# Engineering a minibinder against a winged helix-turn-helix regulator

The target was a winged helix-turn-helix transcriptional regulator from Micrococcaceae.

Target sequence: MITVSEKTGPEQAVDGGGSVLVAGPLTVDLERYEARLDGEEILFSQKELLLLAFLMQKGGRVASSEEISAALWGHPTTTNTVQVHIKRIRKKLGDESPMGLIRTVRGAGYRLSPTLCP

Starting binder sequence: SLEEIRQNKKFEKILEKMIANVDDTDVEEYEKIADEMEEDPRILAFNALGALKALKEDPTPETREKALNQLKDVLSLVMDDINLLEREERRAAQ

Co-folded model of the target and the binder:
Amino acid sequence: MITVSEKTGPEQAVDGGGSVLVAGPLTVDLERYEARLDGEEILFSQKELLLLAFLMQKGGRVASSEEISAALWGHPTTTNTVQVHIKRIRKKLGDESPMGLIRTVRGAGYRLSPTLCP
Amino acid sequence: SLEEIRQNKKFEKILEKMIANVDDTDVEEYEKIADEMEEDPRILAFNALGALKALKEDPTPETREKALNQLKDVLSLVMDDINLLEREERRAAQ
């Protein structure tokens, strides 16, 4: 059985309300597994949605590949596994730049752009 | 397509380097190739095959666990794609 982290971020409840996360034009409804960017629905796989939500819950702080793997896969995984999922999310958001909406912090991990996390 | 050809060439380069003795390969060359092949889902399958080879050659709890986890990750990716397709089909039927 794969163990999924049930921990919510300590600052998640301040602005998001219950199961809905908001970062600028981006919203994620964790109860319904639905995401929207500028009001337009985006269909993510389960892992993609949970990864995006994890980055949103970090509030723009950096999440390492190890942190992501523990939270989403419940075991150590390769950095390639995380990278593949990040690329899929970026493509669906319409911004594949490592300096765009989801930023790569070389040697440290990933974070949401400051434009999403004012 | 040109994008498919480019991705296949990147994958072949990684495969060639992994088949060749890694001690003979410059670290900077590996980093350059890996950057170009970063995020290609086929590398997950390649990594899993390597882990299975390692398990066959040296069966330890560590090689077993690594192979199992990498196989689970490939399966998870495939199942996510299947589940998403089913969701799209249900959405289109509405």
């Amino acid at each position: 059985m794969i163990t999924v982290s049930e921990k919510t971020g300590p600052e998640q409840a301040v602005d998001g309300g219950g199961s809905v996360l908001v970062a600028g034009p981006l919203t994620v409804d964790l109860e319904r597994y639905e995401a929207r960017l500028d009001g337009e629905e985006i269909l993510f796989s389960q892992k993609e949605l949970l990864l995006l939500a994890f980055l949103m819950q970090k509030g723009g702080r950096v999440a390492s590949s190890e942190e992501i793997s523990a939270a989403l896969w419940g075991h150590p995984t390769t950095t390639n596994t995380v990278q593949v999922h990040i690329k899929r999310i970026r493509k669906k958001l319409g911004d594949e730049s490592p300096m765009g909406l989801i930023r790569t912090v070389r040697g440290a991990g990933y974070r949401l752009s400051p434009t999403l996390c004012p | 397509s040109l994008e498919e050809i480019r991705q296949n060439k990147k994958f072949e380069k990684i495969l060639e380097k992994m088949i060749a003795n890694v001690d003979d390969t410059d670290v900077e060359e590996y980093e350059k190739i890996a950057d170009e092949m970063e995020e290609d889902p086929r590398i997950l399958a390649f990594n899993a095959l390597g882990a299975l080879k390692a398990l066959k050659e040296d069966p330890t709890p560590e090689t077993r666990e690594k192979a199992l986890n990498q196989l689970k990750d490939v399966l998870s990716l495939v199942m996510d794609d299947i589940n998403l397709l089913e969701r799209e089909e249900r959405r289109a039927a509405q």

All structures and outcomes described here were computed predictions, not experimental measurements.

## 1. Candidate p.Ile43Thr

Predicted binding was essentially unchanged by p.Ile43Thr, in binder helix 3. The smaller, polar threonine lay against target Asn80, as isoleucine had, while contact with target Thr78 passed from binder Gln70 to binder Asn47. The starting sequence remained the working design.

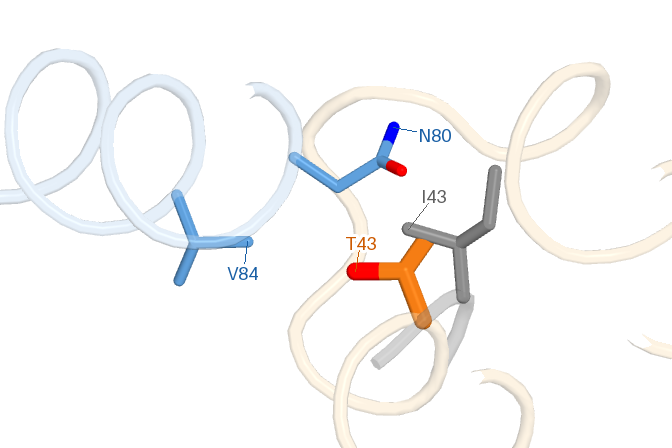
The p.Ile43Thr site, with the old side chain gray, the new one orange, and target Asn80 and Val84 blue. These views use one predicted model apiece and draw its polar contacts as dashes; the discussion ignores those that don't recur across predictions.

## 2. Candidate p.Leu44Glu

The helix 3 mutation p.Leu44Glu was predicted to destabilize the complex severely and was discarded. Leucine had rested against target Thr81 and Val84. No reliable binding geometry emerged with glutamate, plausibly because this partly nonpolar patch could not compensate a carboxylate for lost water.

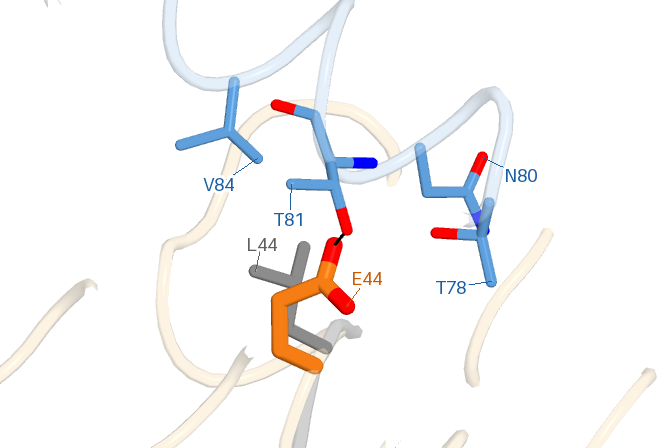
Mutation p.Leu44Glu beside target Thr78, Asn80, Thr81 and Val84.

## 3. Candidate p.Asn69Phe

With p.Asn69Phe in helix 4, the candidate was expected to be a weaker binder and was set aside. Asparagine had contacted target His75. Although phenylalanine can stack with histidine, this complex could not be modelled confidently, leaving the cause unclear.

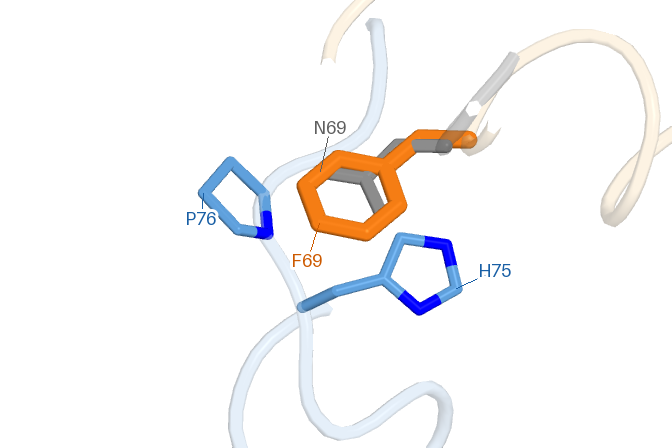
Mutation p.Asn69Phe with target His75 and Pro76.

## 4. Candidate p.Glu28Asp

Shortening a helix 2 side chain through p.Glu28Asp made no appreciable difference to predicted binding. The charge was preserved, and neither residue consistently touched the target. The working design kept glutamate.

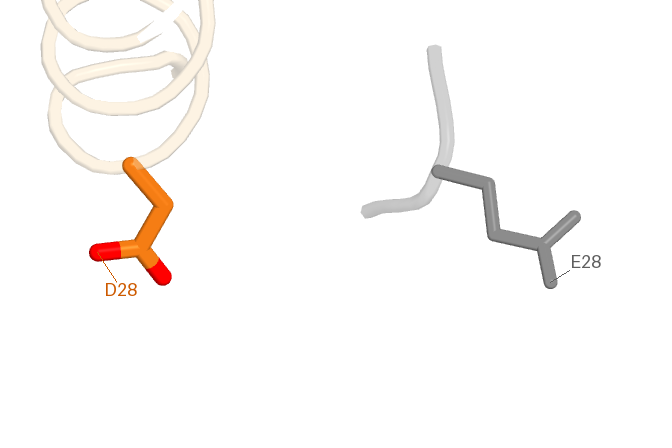
Mutation p.Glu28Asp, with the old binder superimposed on the new pose and no target residue near enough to draw.

## 5. Candidate p.Glu39Trp

Predicted binding was reduced by p.Glu39Trp in helix 3, so it was not retained. Both side chains lay against target Gln83 and Lys87. The bulky indole thus found no new partner, and removing a negative charge near the lysine may have cost some attraction.

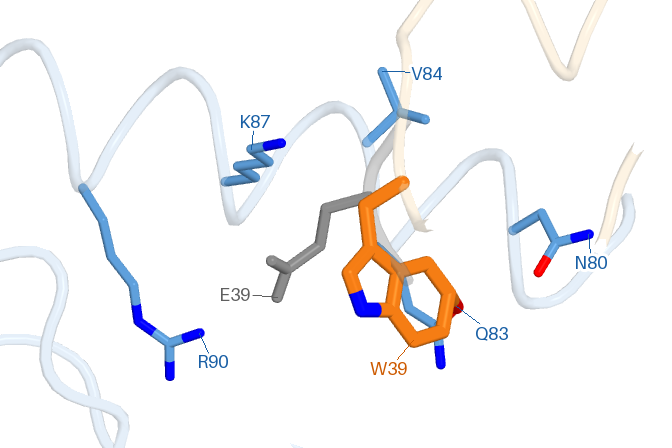
Mutation p.Glu39Trp among target Asn80, Gln83, Val84, Lys87 and Arg90.

## 6. Candidate p.Glu38Asp

The loop mutation p.Glu38Asp left predicted binding about the same and was not adopted. Neither acidic residue engaged the target steadily. Binder Gln70 lost its contact with target Thr78, apparently at little cost.

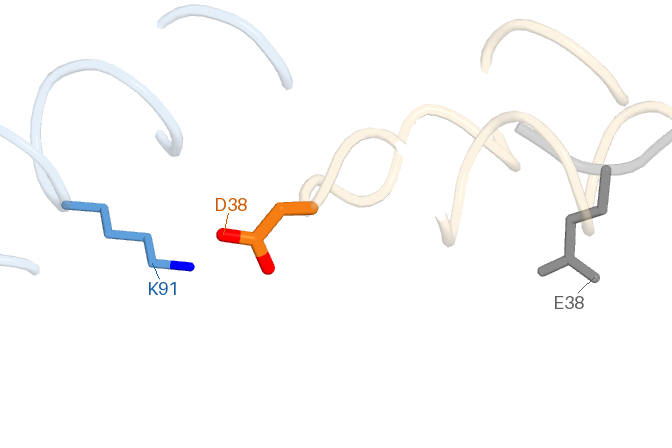
Mutation p.Glu38Asp near target Lys91, with the old binder superimposed on the new pose.

## 7. Candidate p.Glu39Asp, p.Asn69Phe and p.Ser76Glu

Together, p.Glu39Asp in helix 3 and p.Asn69Phe and p.Ser76Glu in helix 4 left predicted binding effectively unchanged, and none was kept. Binder Asp39 still reached target Lys87 but not Gln83, and binder Phe69 lay against target His75. Whereas binder Ser76 had only grazed target Lys47, glutamate formed a salt bridge with it and a hydrogen bond to target Trp73. These bonds may have offset the penalty seen with p.Asn69Phe alone, although their contribution was not isolated.

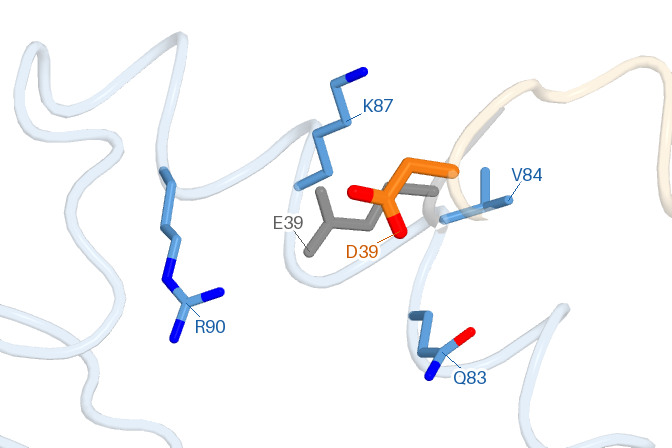
Mutation p.Glu39Asp with target Gln83, Val84, Lys87 and Arg90.

## 8. Candidate p.Leu44Val

Introducing p.Leu44Val into helix 3 reduced predicted binding, and leucine stayed. The binder's placement became uncertain. Valine is hydrophobic but shorter and β-branched, so the result suggested that fitting against target Thr81 and Val84 depended on reach and shape as well as nonpolar character.

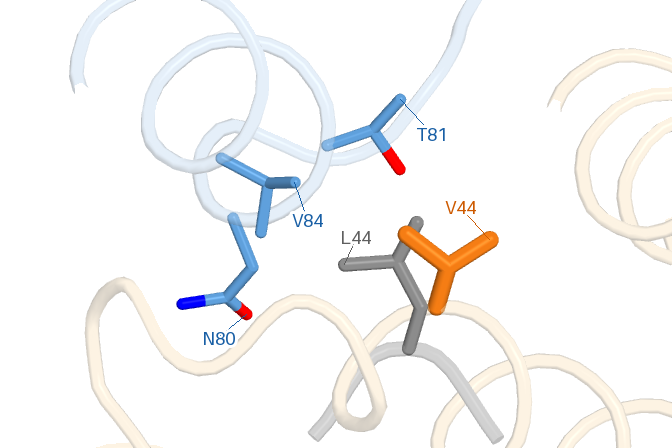
Mutation p.Leu44Val beside target Asn80, Thr81 and Val84.

## 9. Candidate p.Ile43Leu

A weaker binder was expected from p.Ile43Leu in helix 3, and it was dropped. Isoleucine had contacted target Asn80, but its isomer yielded no dependable model of the complex. Since threonine had been tolerated, the β-branching it shares with isoleucine may have mattered more than hydrophobicity.

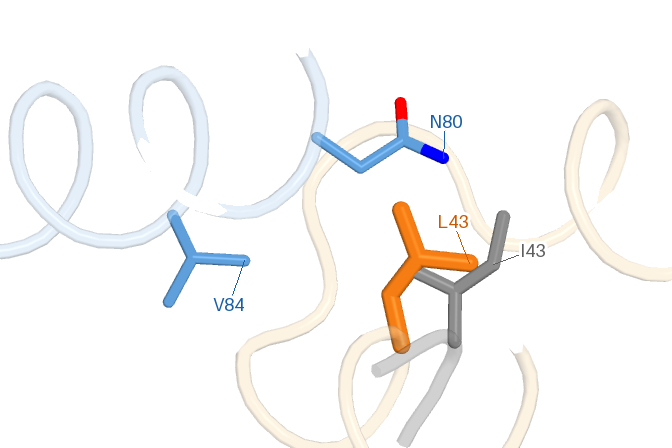
Mutation p.Ile43Leu with target Asn80 and Val84.

## 10. Candidate p.Asn47Ser

The mutation p.Asn47Ser, also in helix 3, was predicted to destabilize the complex and was rejected. Binder Asn47 had hydrogen-bonded to target Asn80. Serine was perhaps too short to do so, though the modelled arrangement was too uncertain to show this.

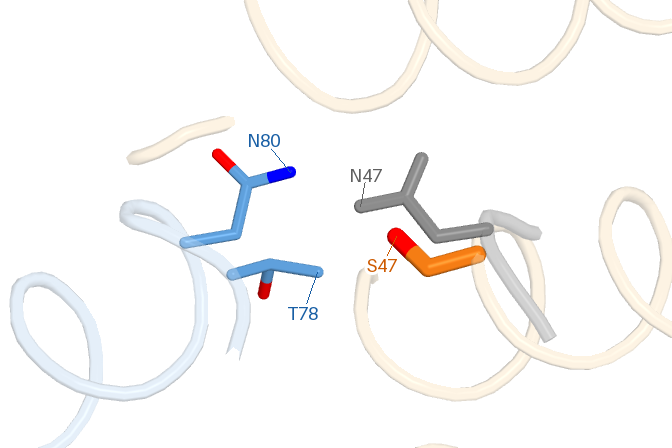
Mutation p.Asn47Ser near target Thr78 and Asn80.

## 11. Candidate p.Gln70Arg

Predicted binding was improved by p.Gln70Arg in helix 4, which entered the working design. Arginine preserved glutamine's contact with target Thr78 and added a hydrogen bond to the backbone of target Pro76. Its length and guanidinium donors probably suited the carbonyl in this loop. Elsewhere, binder Asn47 gained a hydrogen bond to target Thr78, and binder Lys72 met target His75.

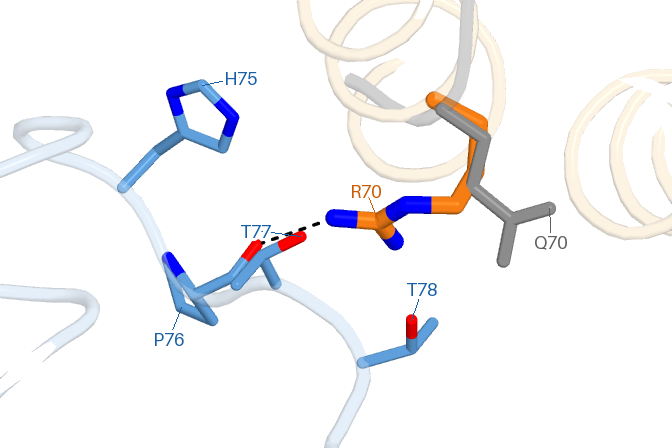
Mutation p.Gln70Arg alongside target His75, Pro76, Thr77 and Thr78.

## 12. Candidate p.Tyr30Phe

Relative to the new working design, p.Tyr30Phe in helix 2 was roughly neutral for predicted binding. With or without its hydroxyl, the ring made no lasting contact with the target. Tyrosine was retained.

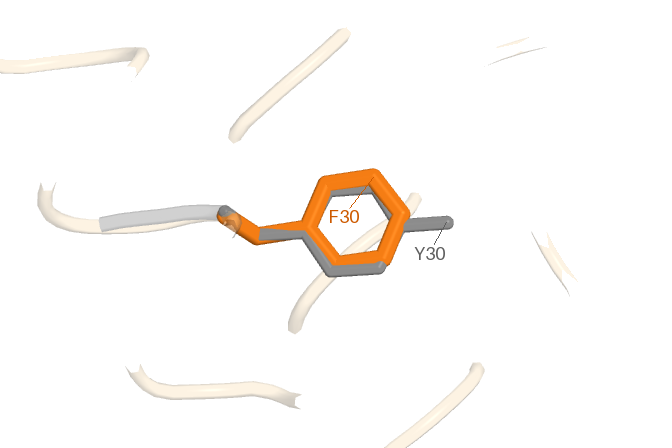
Mutation p.Tyr30Phe, with no target residue close enough to show.

## 13. Candidate p.Ala34Thr, p.Glu39Tyr and p.Asp73Ser

Combining p.Ala34Thr, p.Glu39Tyr and p.Asp73Ser, in helices 2, 3 and 4 respectively, sharply reduced predicted binding. All were discarded. Binder Ala34 had brushed target Asn80, binder Glu39 had contacted target Lys87, and binder Asp73 had hydrogen-bonded to target His75 and Thr77. The candidate could not be positioned reliably. Losing the aspartate's bonds was a plausible cause, but an aromatic residue at binder position 39 had already fared poorly, and no single mutation could be blamed.

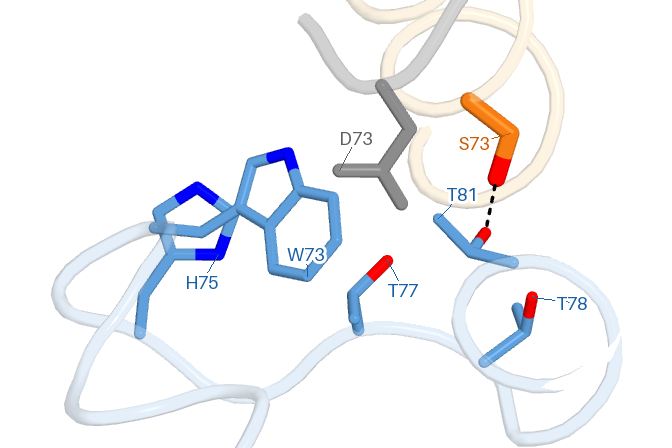
Mutation p.Asp73Ser among target Trp73, His75, Thr77, Thr78 and Thr81.

## 14. Candidate p.Arg91Tyr

The candidate carrying p.Arg91Tyr, near the end of helix 4, was expected to bind more weakly and was not kept. Tyrosine maintained contact with target Leu43 but lacked arginine's salt bridge to target Glu41, the likely source of the penalty. Binder Lys72 also lost contact with target His75, while binder Asn47 gained packing against target Thr78.

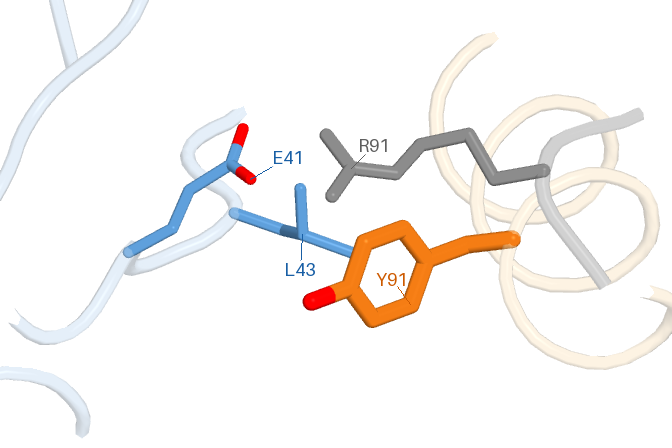
Mutation p.Arg91Tyr with target Glu41 and Leu43.

## 15. Candidate p.Glu88Met

In helix 4, p.Glu88Met was predicted to stabilize the complex and joined p.Gln70Arg in the working design. Both glutamate and methionine only skimmed target Leu43, so the local contacts did not explain the gain. Removing a charge near that leucine may have helped, as may a contact gained between binder Asp80 and target Lys47.

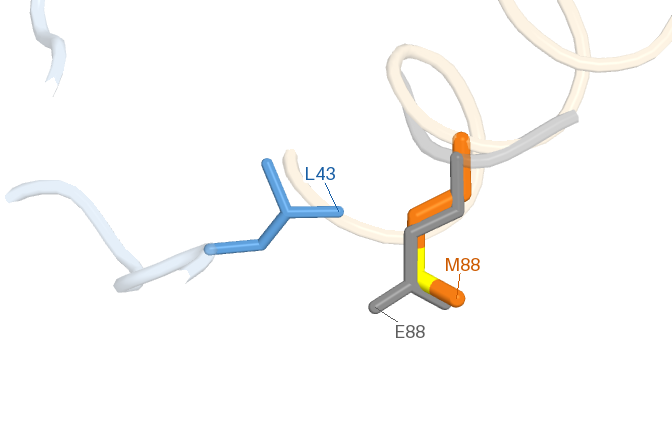
Mutation p.Glu88Met beside target Leu43.

## 16. Candidate p.Asp35Lys, p.Asn47Asp and p.Met79Lys

The combination of p.Asp35Lys, p.Asn47Asp and p.Met79Lys, in helices 2, 3 and 4 respectively, greatly improved predicted binding and was carried forward. Binder Asn47 had hydrogen-bonded to target Asn80, whereas aspartate bonded to and nestled against both Thr78 and Asn80 of the target. Binder positions 35 and 79 had no persistent target contact before or after.

Binder Asp40 gained a salt bridge to target Lys87 and contacts with target Val84 and Arg88. Meanwhile, binder Glu39, Lys72 and Leu84 lost contact with target Lys87, His75 and Phe44, respectively. The new carboxylate, a strong hydrogen-bond acceptor, offered one explanation, but indirect effects of the lysines could not be separated from it.

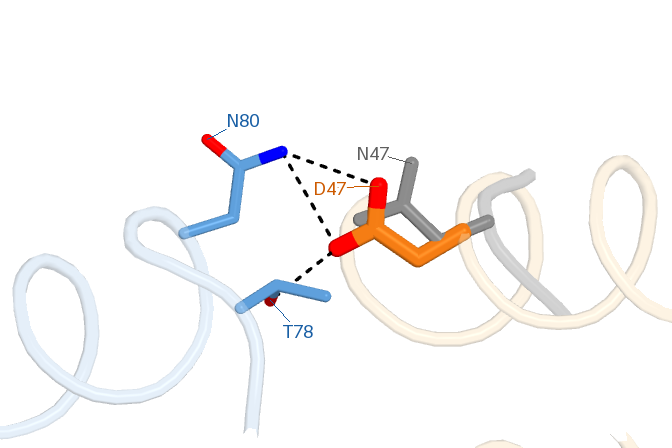
Mutation p.Asn47Asp with target Thr78 and Asn80.

## The final design

The best design combined p.Asp35Lys, p.Asn47Asp, p.Gln70Arg, p.Met79Lys and p.Glu88Met. It was expected to be a far stronger binder than the starting sequence, and its interface was modelled with confidence.

Final binder sequence: SLEEIRQNKKFEKILEKMIANVDDTDVEEYEKIAKEMEEDPRILAFDALGALKALKEDPTPETREKALNRLKDVLSLVKDDINLLERMERRAAQ

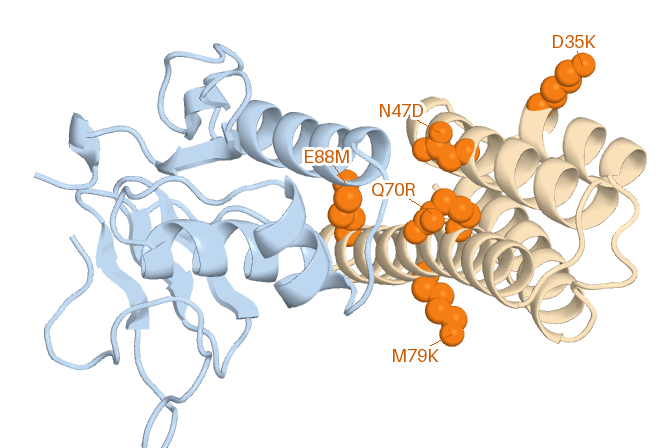
The whole final complex, with the target pale blue, the binder pale orange and the mutated side chains as orange spheres.

## What the target wanted from a binder

On binder helix 3, the predictions favored Leu44 against target Thr81 and Val84, and a β-branched residue at position 43 beside target Asn80. Acidic residues flanked this pair: binder Asp40 formed salt bridges with target Lys87 and Arg88, and binder Asp47 hydrogen-bonded to target Thr78 and Asn80.

On helix 4, they favored hydrogen bonds from Arg70 and Asp73 to the target's His75–Thr77 loop, a positive Arg91 opposite target Glu41, and methionine over glutamate at position 88. Other contacts persisted but were never varied: binder Leu77 and Asp81 with target Arg88, and binder Asp80, Leu84 and Arg87 along the target's Leu43–Lys47 stretch.

In the binder, the predictions argued against glutamate or valine at 44, leucine at 43, serine at 47, tryptophan at 39, tyrosine at 91, and phenylalanine introduced alone at 69.